# A minibinder for a phosphoadenosine phosphosulfate reductase family protein

The surface this binder covers is mostly helical, with nonpolar side chains set among charged and polar ones. It belongs to a phosphoadenosine phosphosulfate reductase family protein from Actinomycetes. The 70-residue binder meets it with two helices and a loop.

Target sequence: MTHVVQYSGGIGSWAAAQRVAAEHGTGNLVLLFADTGVEDDDLYRFLEESAAQLGAPLVRVADGRTQFEVFTDQRFLGNSRLAPCSAHLKQRPCRRWLEANADPARTVLHVGIDWSETRRLPAIVKGWAPWTVRFPMCDEPHLTKRQMLDWARALDVTPPRLYELGFAHNNCGGACVRAGQRQWKHLLATFPDRYAAAEASEQRIRADLGDVAILRERVRGESRPLTLTELRRRQQDTLL

Starting binder: KELTEEEIAKSERIKEFAIKQYKKALKKVKKSKGGNPEEIKKKLIIAYQFMVPPYVPGMSEEEFIKKVLE

Computed backbone of the complex, before any changes:
């Protein structure tokens, strides 16, 4: 039986891999990483260090595009409600690798989604058919993110720096289009060049598509686009 | 509560893996940080909490630390 872990560089996928290795050993364990090309540099250090700590091979797959290139190709700007970049940059490359390298009858895919999101499990299982899917972090004991980070430290694995810098997730270098205003404000303060790059990409897509934006806001009960340019301008005004 | 044969086998595999993992981590800490005994013990206590009582009934913290240090 081959065990494949979707290995994103987040602490949840690391903890899932720890549980899989503990139960099944490492002899038939594969850590499958879909590289978006826009990850924080420390994510790659964490992937390599943690894979070495586990004693399991790290397999990298990639679509080759960035999330904004996917949005341009789809003629759609991803946002918190719908972000096609995950399907194109993560799910498809992983599925292609599985189809080329794994027998569904002899393979279990492990996904690091936890017990707080169990309503999502049926769709994930259906989307990965015919592969058997397991969810190690849904098993008891249920762990918090803080506990998983402490666990990595106890194994002398340095956790990803984005968590220490105040980001909830270790993805897309902190520039995830599914994130809310609070994270984008934090990105502006922490990595202004990453914010500027996302802002420029949003402006370019708006030139083609019109009044679209990564963020939205409610004004008198009505939802409307909130651009990264406008968010930045508001933040600069409040500093005065 | 009686554990099934499968649950006992799983518990034994997890014990073995946990001890191996932390021996490996201990070796790395000694190499890079000079092997401070109090810091090592602190790490092992944390490791015990995450890998042993939730999964491995009956193994004490003292037993785990002793096994890792062998």
């Amino acid at each position: 039986m081959t065990h494949v872990v979707q290995y994103s560089g987040g602490i949840g996928s690391w903890a899932a891999a720890q549980r899989v290795a503990a139960e099944h050993g490492t002899g038939n364990l594969v850590l499958l990483f879909a590289d978006t090309g826009v990850e924080d540099d420390d994510l790659y250090r964490f992937l390599e260090e943690s894979a070495a700590q586990l004693g399991a091979p790290l397999v990298r797959v990639a679509d080759g595009r960035t999330q904004f290139e996917v949005f341009t190709d789809q003629r759609f700007l991803g946002n918190s409600r719908l972000a096609p970049c995950s399907a194109h940059l993560k799910q498809r490359p992983c599925r292609r690798w599985l189809e080329a390298n794994a027998d569904p009858a002899r393979t279990v895919l492990h996904v690091g989604i936890d017990w707080s999101e169990t309503r999502r499990l049926p769709a994930i299982v259906k989307g990965w058919a015919p592969w058997t899917v397991r969810f190690p972090m849904c098993d008891e004991p249920h762990l918090t993110k803080r506990q998983m980070l402490d666990w990595a430290r106890a194994l002398d694995v340095t956790p990803p720096r984005l968590y220490e810098l105040g980001f909830a997730h270790n993805n897309c270098g902190g520039a995830c289009v599914r994130a809310g205003q609070r994270q984008w404000k934090h990105l502006l303060a922490t990595f202004p060049d990453r914010y500027a790059a996302a802002e420029a990409s949003e402006q370019r897509i708006r030139a083609d598509l019109g009044d679209v934006a990564i963020l939205r806001e409610r004004v008198r009960g009505e939802s409307r686009p909130l651009t990264l340019t406008e968010l930045r301008r508001r933040q600069q005004d409040t500093l005065l | 509560k009686e554990l099934t044969e499968e649950e006992i086998a799983k518990s034994e595999r997890i014990k073995e893996f946990a001890i191996k993992q932390y021996k490996k981590a201990l070796k790395k800490v000694k190499k890079s940080k000079g092997g401070n005994p109090e810091e090592i013990k602190k790490k092992l206590i944390i490791a015990y909490q995450f890998m042993v009582p939730p999964y491995v009934p009956g193994m004490s913290e003292e037993e785990f630390i002793k096994k890792v240090l062998e």

All structures and binding outcomes here come from computation, not measurement. Each mutant is compared with the baseline, the best design up to that point.

## V to I at position 29 and K to R at position 43

Binder V29, in the first helix, rests against target D156. Binder K43, in the second, forms a salt bridge with D156 and a hydrogen bond to the target backbone at R153. The pair of substitutions is computed to be favorable and enters the baseline. Both new residues keep these contacts, and R43 also reaches target A154. Larger side chains may fill this edge better, though neither can be credited alone.

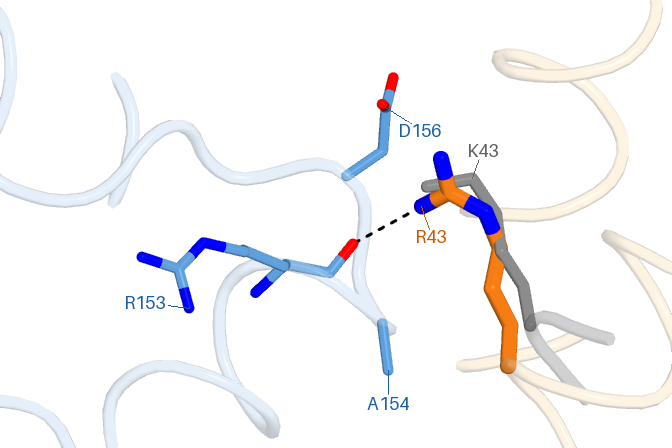
K to R at position 43 beside target R153, A154 and D156, with the old side chain gray, the new one orange and target residues blue. In every panel, a dashed line is a polar contact in that particular model; the discussion ignores those that don't recur across predictions.

## K to A at position 10 and I to L at position 46

In the first helix, K10 makes a salt bridge with target E23; in the second, I46 lies against target D150 and A154. The result is a predicted loss. L46 keeps its neighbors, but A10 has no lasting contact, and binder R13 loses its hydrogen bond to the E23 backbone. Either the weakened hold on E23 or the altered branching at 46 could be responsible.

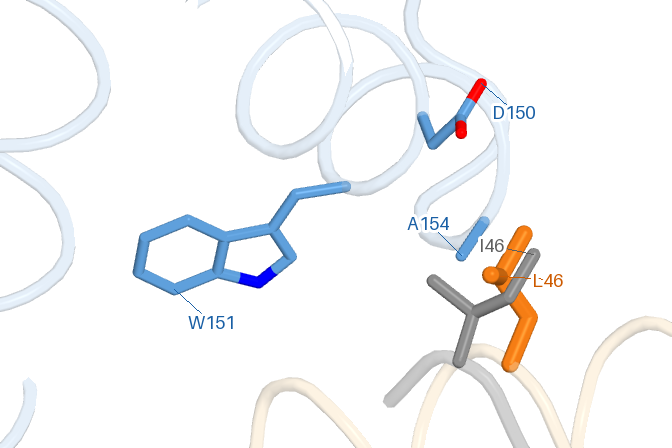
I to L at position 46, with target D150, W151 and A154.

## Y to R at position 22 and I to F at position 46

Y22, in the first helix, hydrogen-bonds to target W151 and leans on A154 and L155, while I46 covers D150 and A154. A large predicted loss follows. The complex cannot be modelled with confidence, leaving no new contacts to interpret. A charge near nonpolar groups or a crowded ring are both plausible causes.

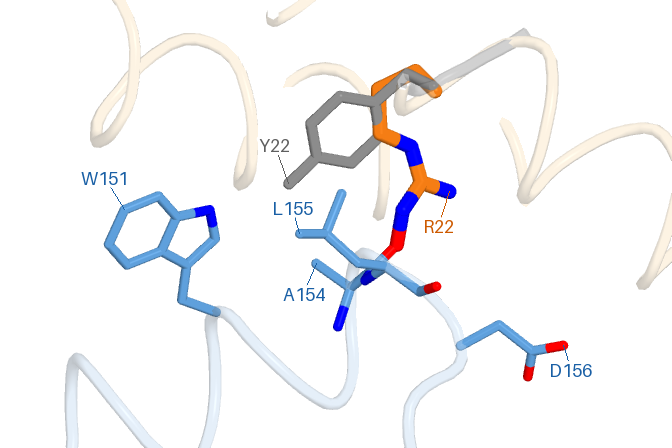
Y to R at position 22, with target W151, A154, L155 and D156.

## I to T at position 14 and R to K at position 43

I14, in the first helix, sits against target A22, and R43 engages R153, A154 and D156. This mutant is computed to be unfavorable. T14 only grazes target A22 and E23, and K43 retains just A154. Reduced packing, lost polar bonds or both may account for it.

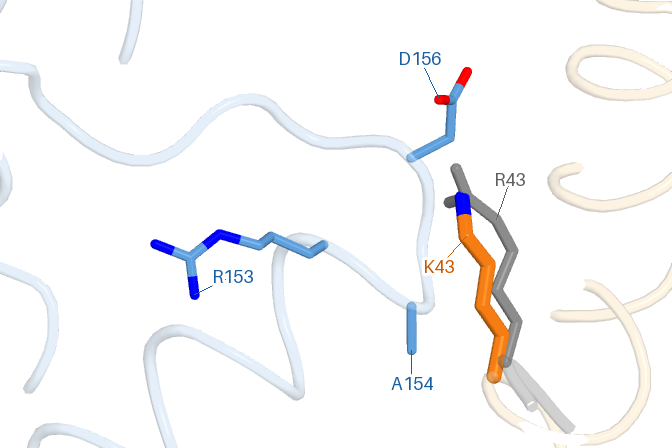
R to K at position 43, with target R153, A154 and D156.

## K to D at position 28

From the first helix, K28 forms a salt bridge with target E49 and a hydrogen bond to the D156 backbone. Reversing its charge brings a predicted loss. D28 holds no stable contact, and binder Q21 and Y55 lose interactions too. A short acidic side chain probably can neither reach these partners nor sit comfortably near their carboxylates.

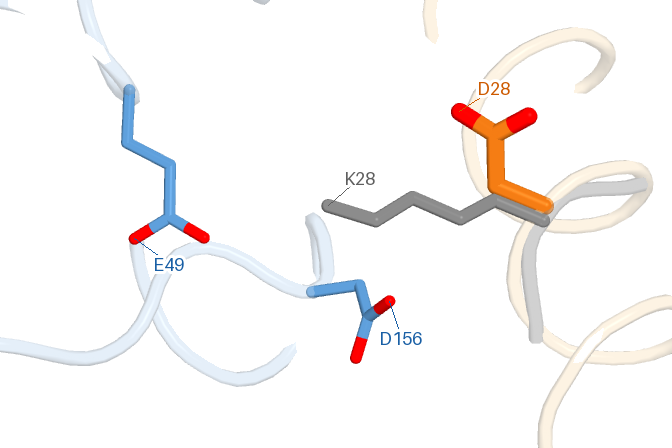
K to D at position 28, with target E49 and D156.

## F to Q at position 17

The ring of F17, in the first helix, covers target A21 and A22. The substitution is computed to be unfavorable. Q17 keeps only A22, and binder Q21 loses its hydrogen bond to target Q53. A flat ring likely covers these small methyl groups better than a flexible amide does.

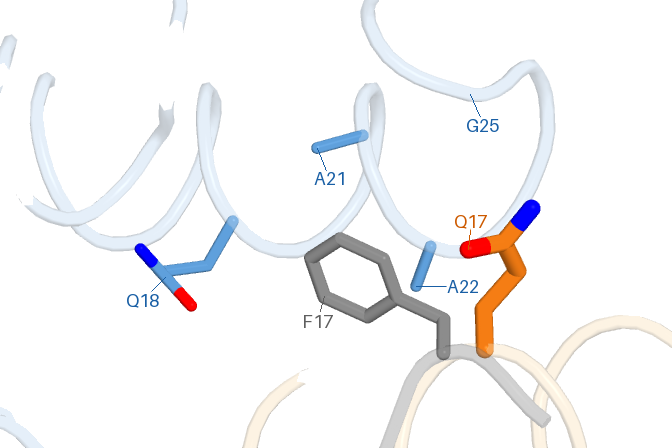
F to Q at position 17, with target Q18, A21, A22 and G25.

## F to I at position 50

F50, in the second helix, touches target L143, Q147 and W151. Predicted binding is about the same, so the baseline stands. I50 gives up Q147 but keeps L143 and W151, suggesting that nonpolar contact here does not require a ring.

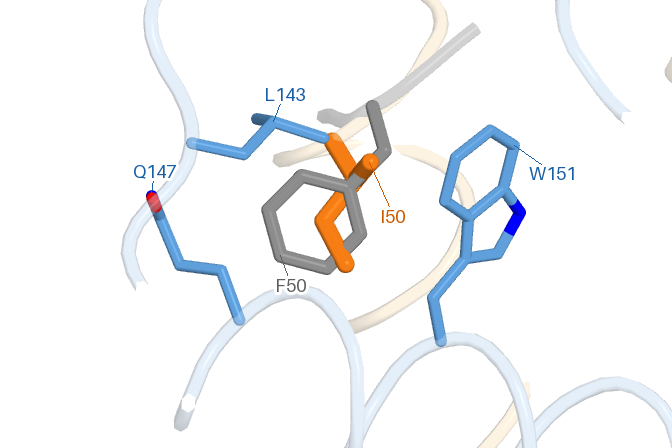
F to I at position 50, with target L143, Q147 and W151.

## Y to M at position 22

Y22 offers target W151 a hydrogen bond and lies against A154 and L155. Replacing it yields a large predicted gain, and M22 joins the baseline. It only brushes A154 and L155, while binder M51 now reaches L155 and binder K24 regains a bond to the backbone of target Q53. The loop loses contact with target E140 and P141. These contacts do not explain so large a gain; perhaps a slimmer, flexible side chain lets the helices settle better.

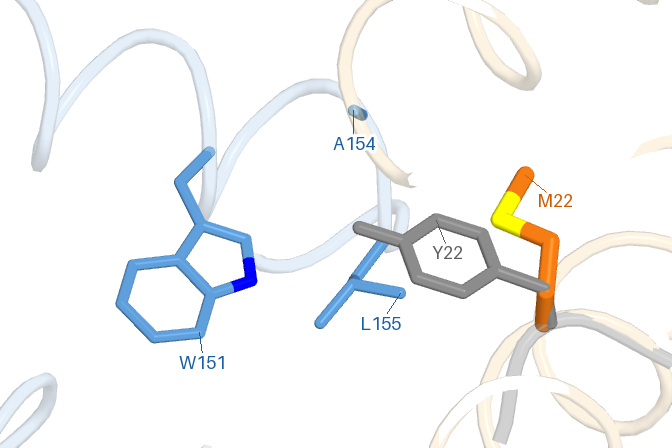
Y to M at position 22, with target W151, A154 and L155.

## P to Q at position 53

Binder P53, in the loop, makes only glancing contact with target P141. The substitution is computed to be favorable and is carried forward. The new side chain has no persistent target contact, but binder P54 returns to P141, Y55 hydrogen-bonds to target R19, and M22 settles against L155. The benefit seems indirect, possibly from freeing the loop of a backbone constraint.

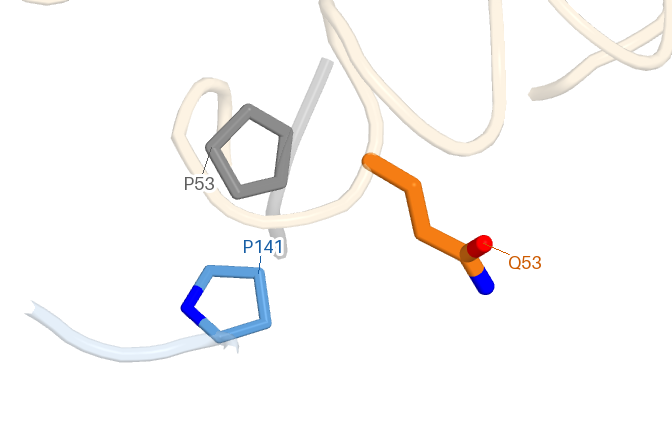
P to Q at position 53, with target P141.

## F to L at position 50

F50 still spans target L143, Q147 and W151. This mutant is computed to be neutral and is not kept. L50 retains only W151, which may be the contact that matters most here.

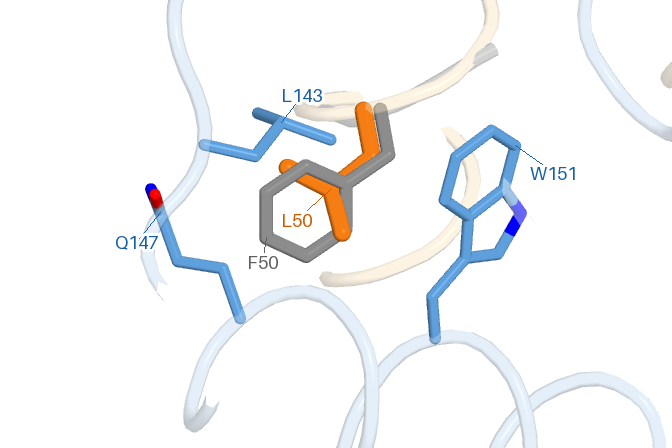
F to L at position 50, with target L143, Q147 and W151.

## R to K at position 43

R43 bonds to the target backbone at R153, touches A154 and pairs with D156. The prediction hardly moves, and R43 stays. K43 loses only the salt bridge, which therefore looks dispensable. This hints that position 29 drove the first mutant's gain and position 14 the fourth's loss, although the baseline has since changed.

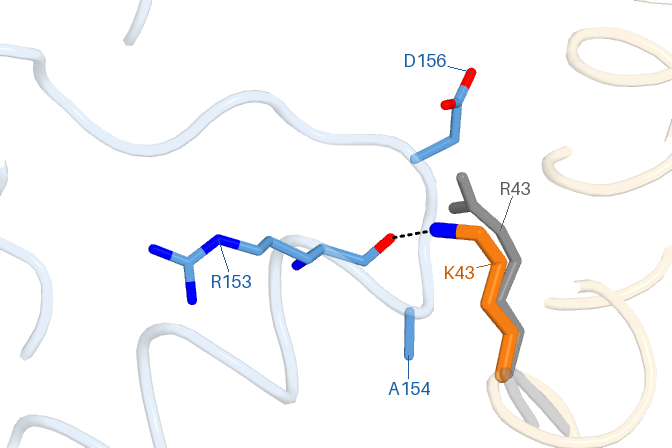
R to K at position 43, with target R153, A154 and D156.

## F to H at position 17 and Y to F at position 55

F17 covers target A21 and A22, while Y55, in the loop, hydrogen-bonds to R19 and rests on P141. Neither a gain nor a loss is predicted, so the baseline holds. H17 keeps both neighbors and adds a hydrogen bond to target Q18; F55 keeps P141 but cannot bond to R19. Preserving the rings may suffice, though the effects could also cancel.

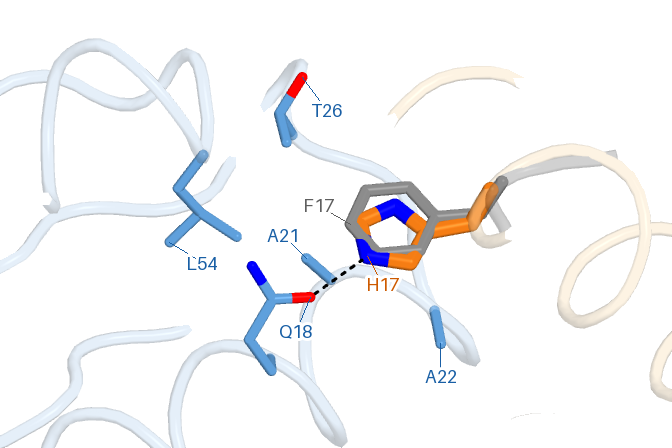
F to H at position 17, with target Q18, A21, A22, T26 and L54.

## I to Q at position 14 and F to Y at position 50

I14 contacts target A22, and F50 contacts L143, Q147 and W151. The pair is computed to be neutral and is set aside. Q14 and Y50 preserve all these contacts. Both sites seem to accept a polar tip on a side chain long enough to pack.

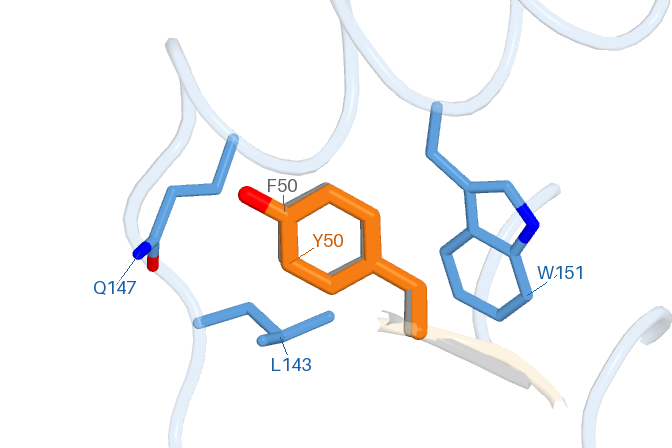
F to Y at position 50, with target L143, Q147 and W151.

## K to N at position 10

K10 lies along target E23 and pairs with its charge. Predicted binding is essentially unchanged, and K10 remains. N10 scarcely reaches E23, so this salt bridge appears to add little and may not explain the earlier loss with A10 and L46.

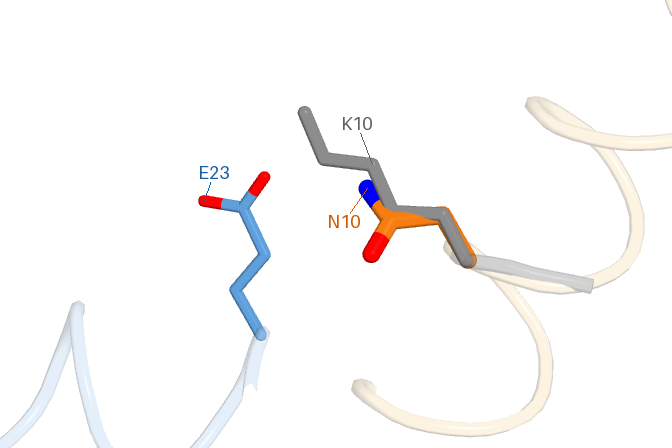
K to N at position 10, with target E23.

## R to G at position 43 and A to P at position 47

R43 engages target R153, A154 and D156, and A47, also in the second helix, skims A154. Together the substitutions give a predicted loss. P47 presses against A154, but G43 makes only faint contact there and loses the polar bonds. Both G and P tend to destabilize helices, which may compound the damage.

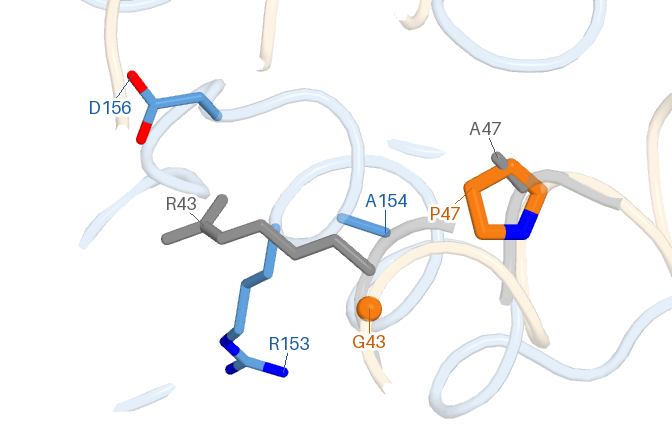
R to G at position 43 and A to P at position 47, with target R153, A154 and D156.

## Q to A at position 21 and Y to F at position 55

Binder Q21, in the first helix, hydrogen-bonds to the side chain and backbone of target Q53; Y55 contacts R19 and P141. The computed outcome is level with the baseline, which is retained. Binder A21 just brushes target L155, and F55 keeps only P141. The lost hydrogen bonds may be worth little because water can replace them.

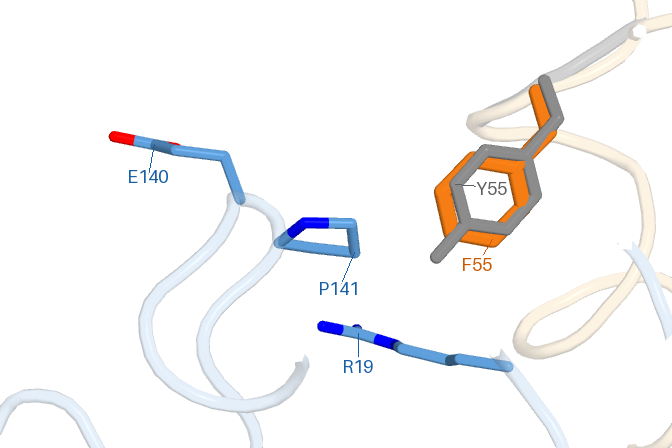
Y to F at position 55, with target R19, E140 and P141.

## The resulting design

The best design carries V to I at position 29, K to R at position 43, Y to M at position 22 and P to Q at position 53. It shows a large predicted gain over the start, with a confidently modelled interface.

Final binder: KELTEEEIAKSERIKEFAIKQMKKALKKIKKSKGGNPEEIKKRLIIAYQFMVQPYVPGMSEEEFIKKVLE

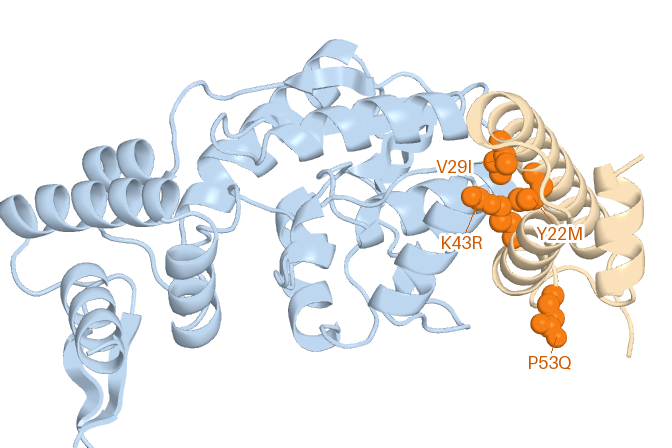
The final complex, with the target pale blue, the binder pale orange and side chains that differ from the start as orange spheres.

## What the target asks of a binder

The predictions favor nonpolar cover for target W151, A154 and L155, with flexible M rather than Y at binder position 22, I at 46, and a sizable side chain at 50, where F, I, L and Y all serve. They favor a ring at 17 over target A21 and A22, and Q rather than P at loop position 53. Near target E49, R153 and D156, they favor K at 28, I at 29 and R or K at 43. The polar bonds from binder positions 10, 21 and 55 appear optional.

The predictions argue against an acid at 28 and Q at 17. Other choices to avoid are known only as pairs: R22 with F46, A10 with L46, T14 with K43, and the helix-breaking G43 with P47.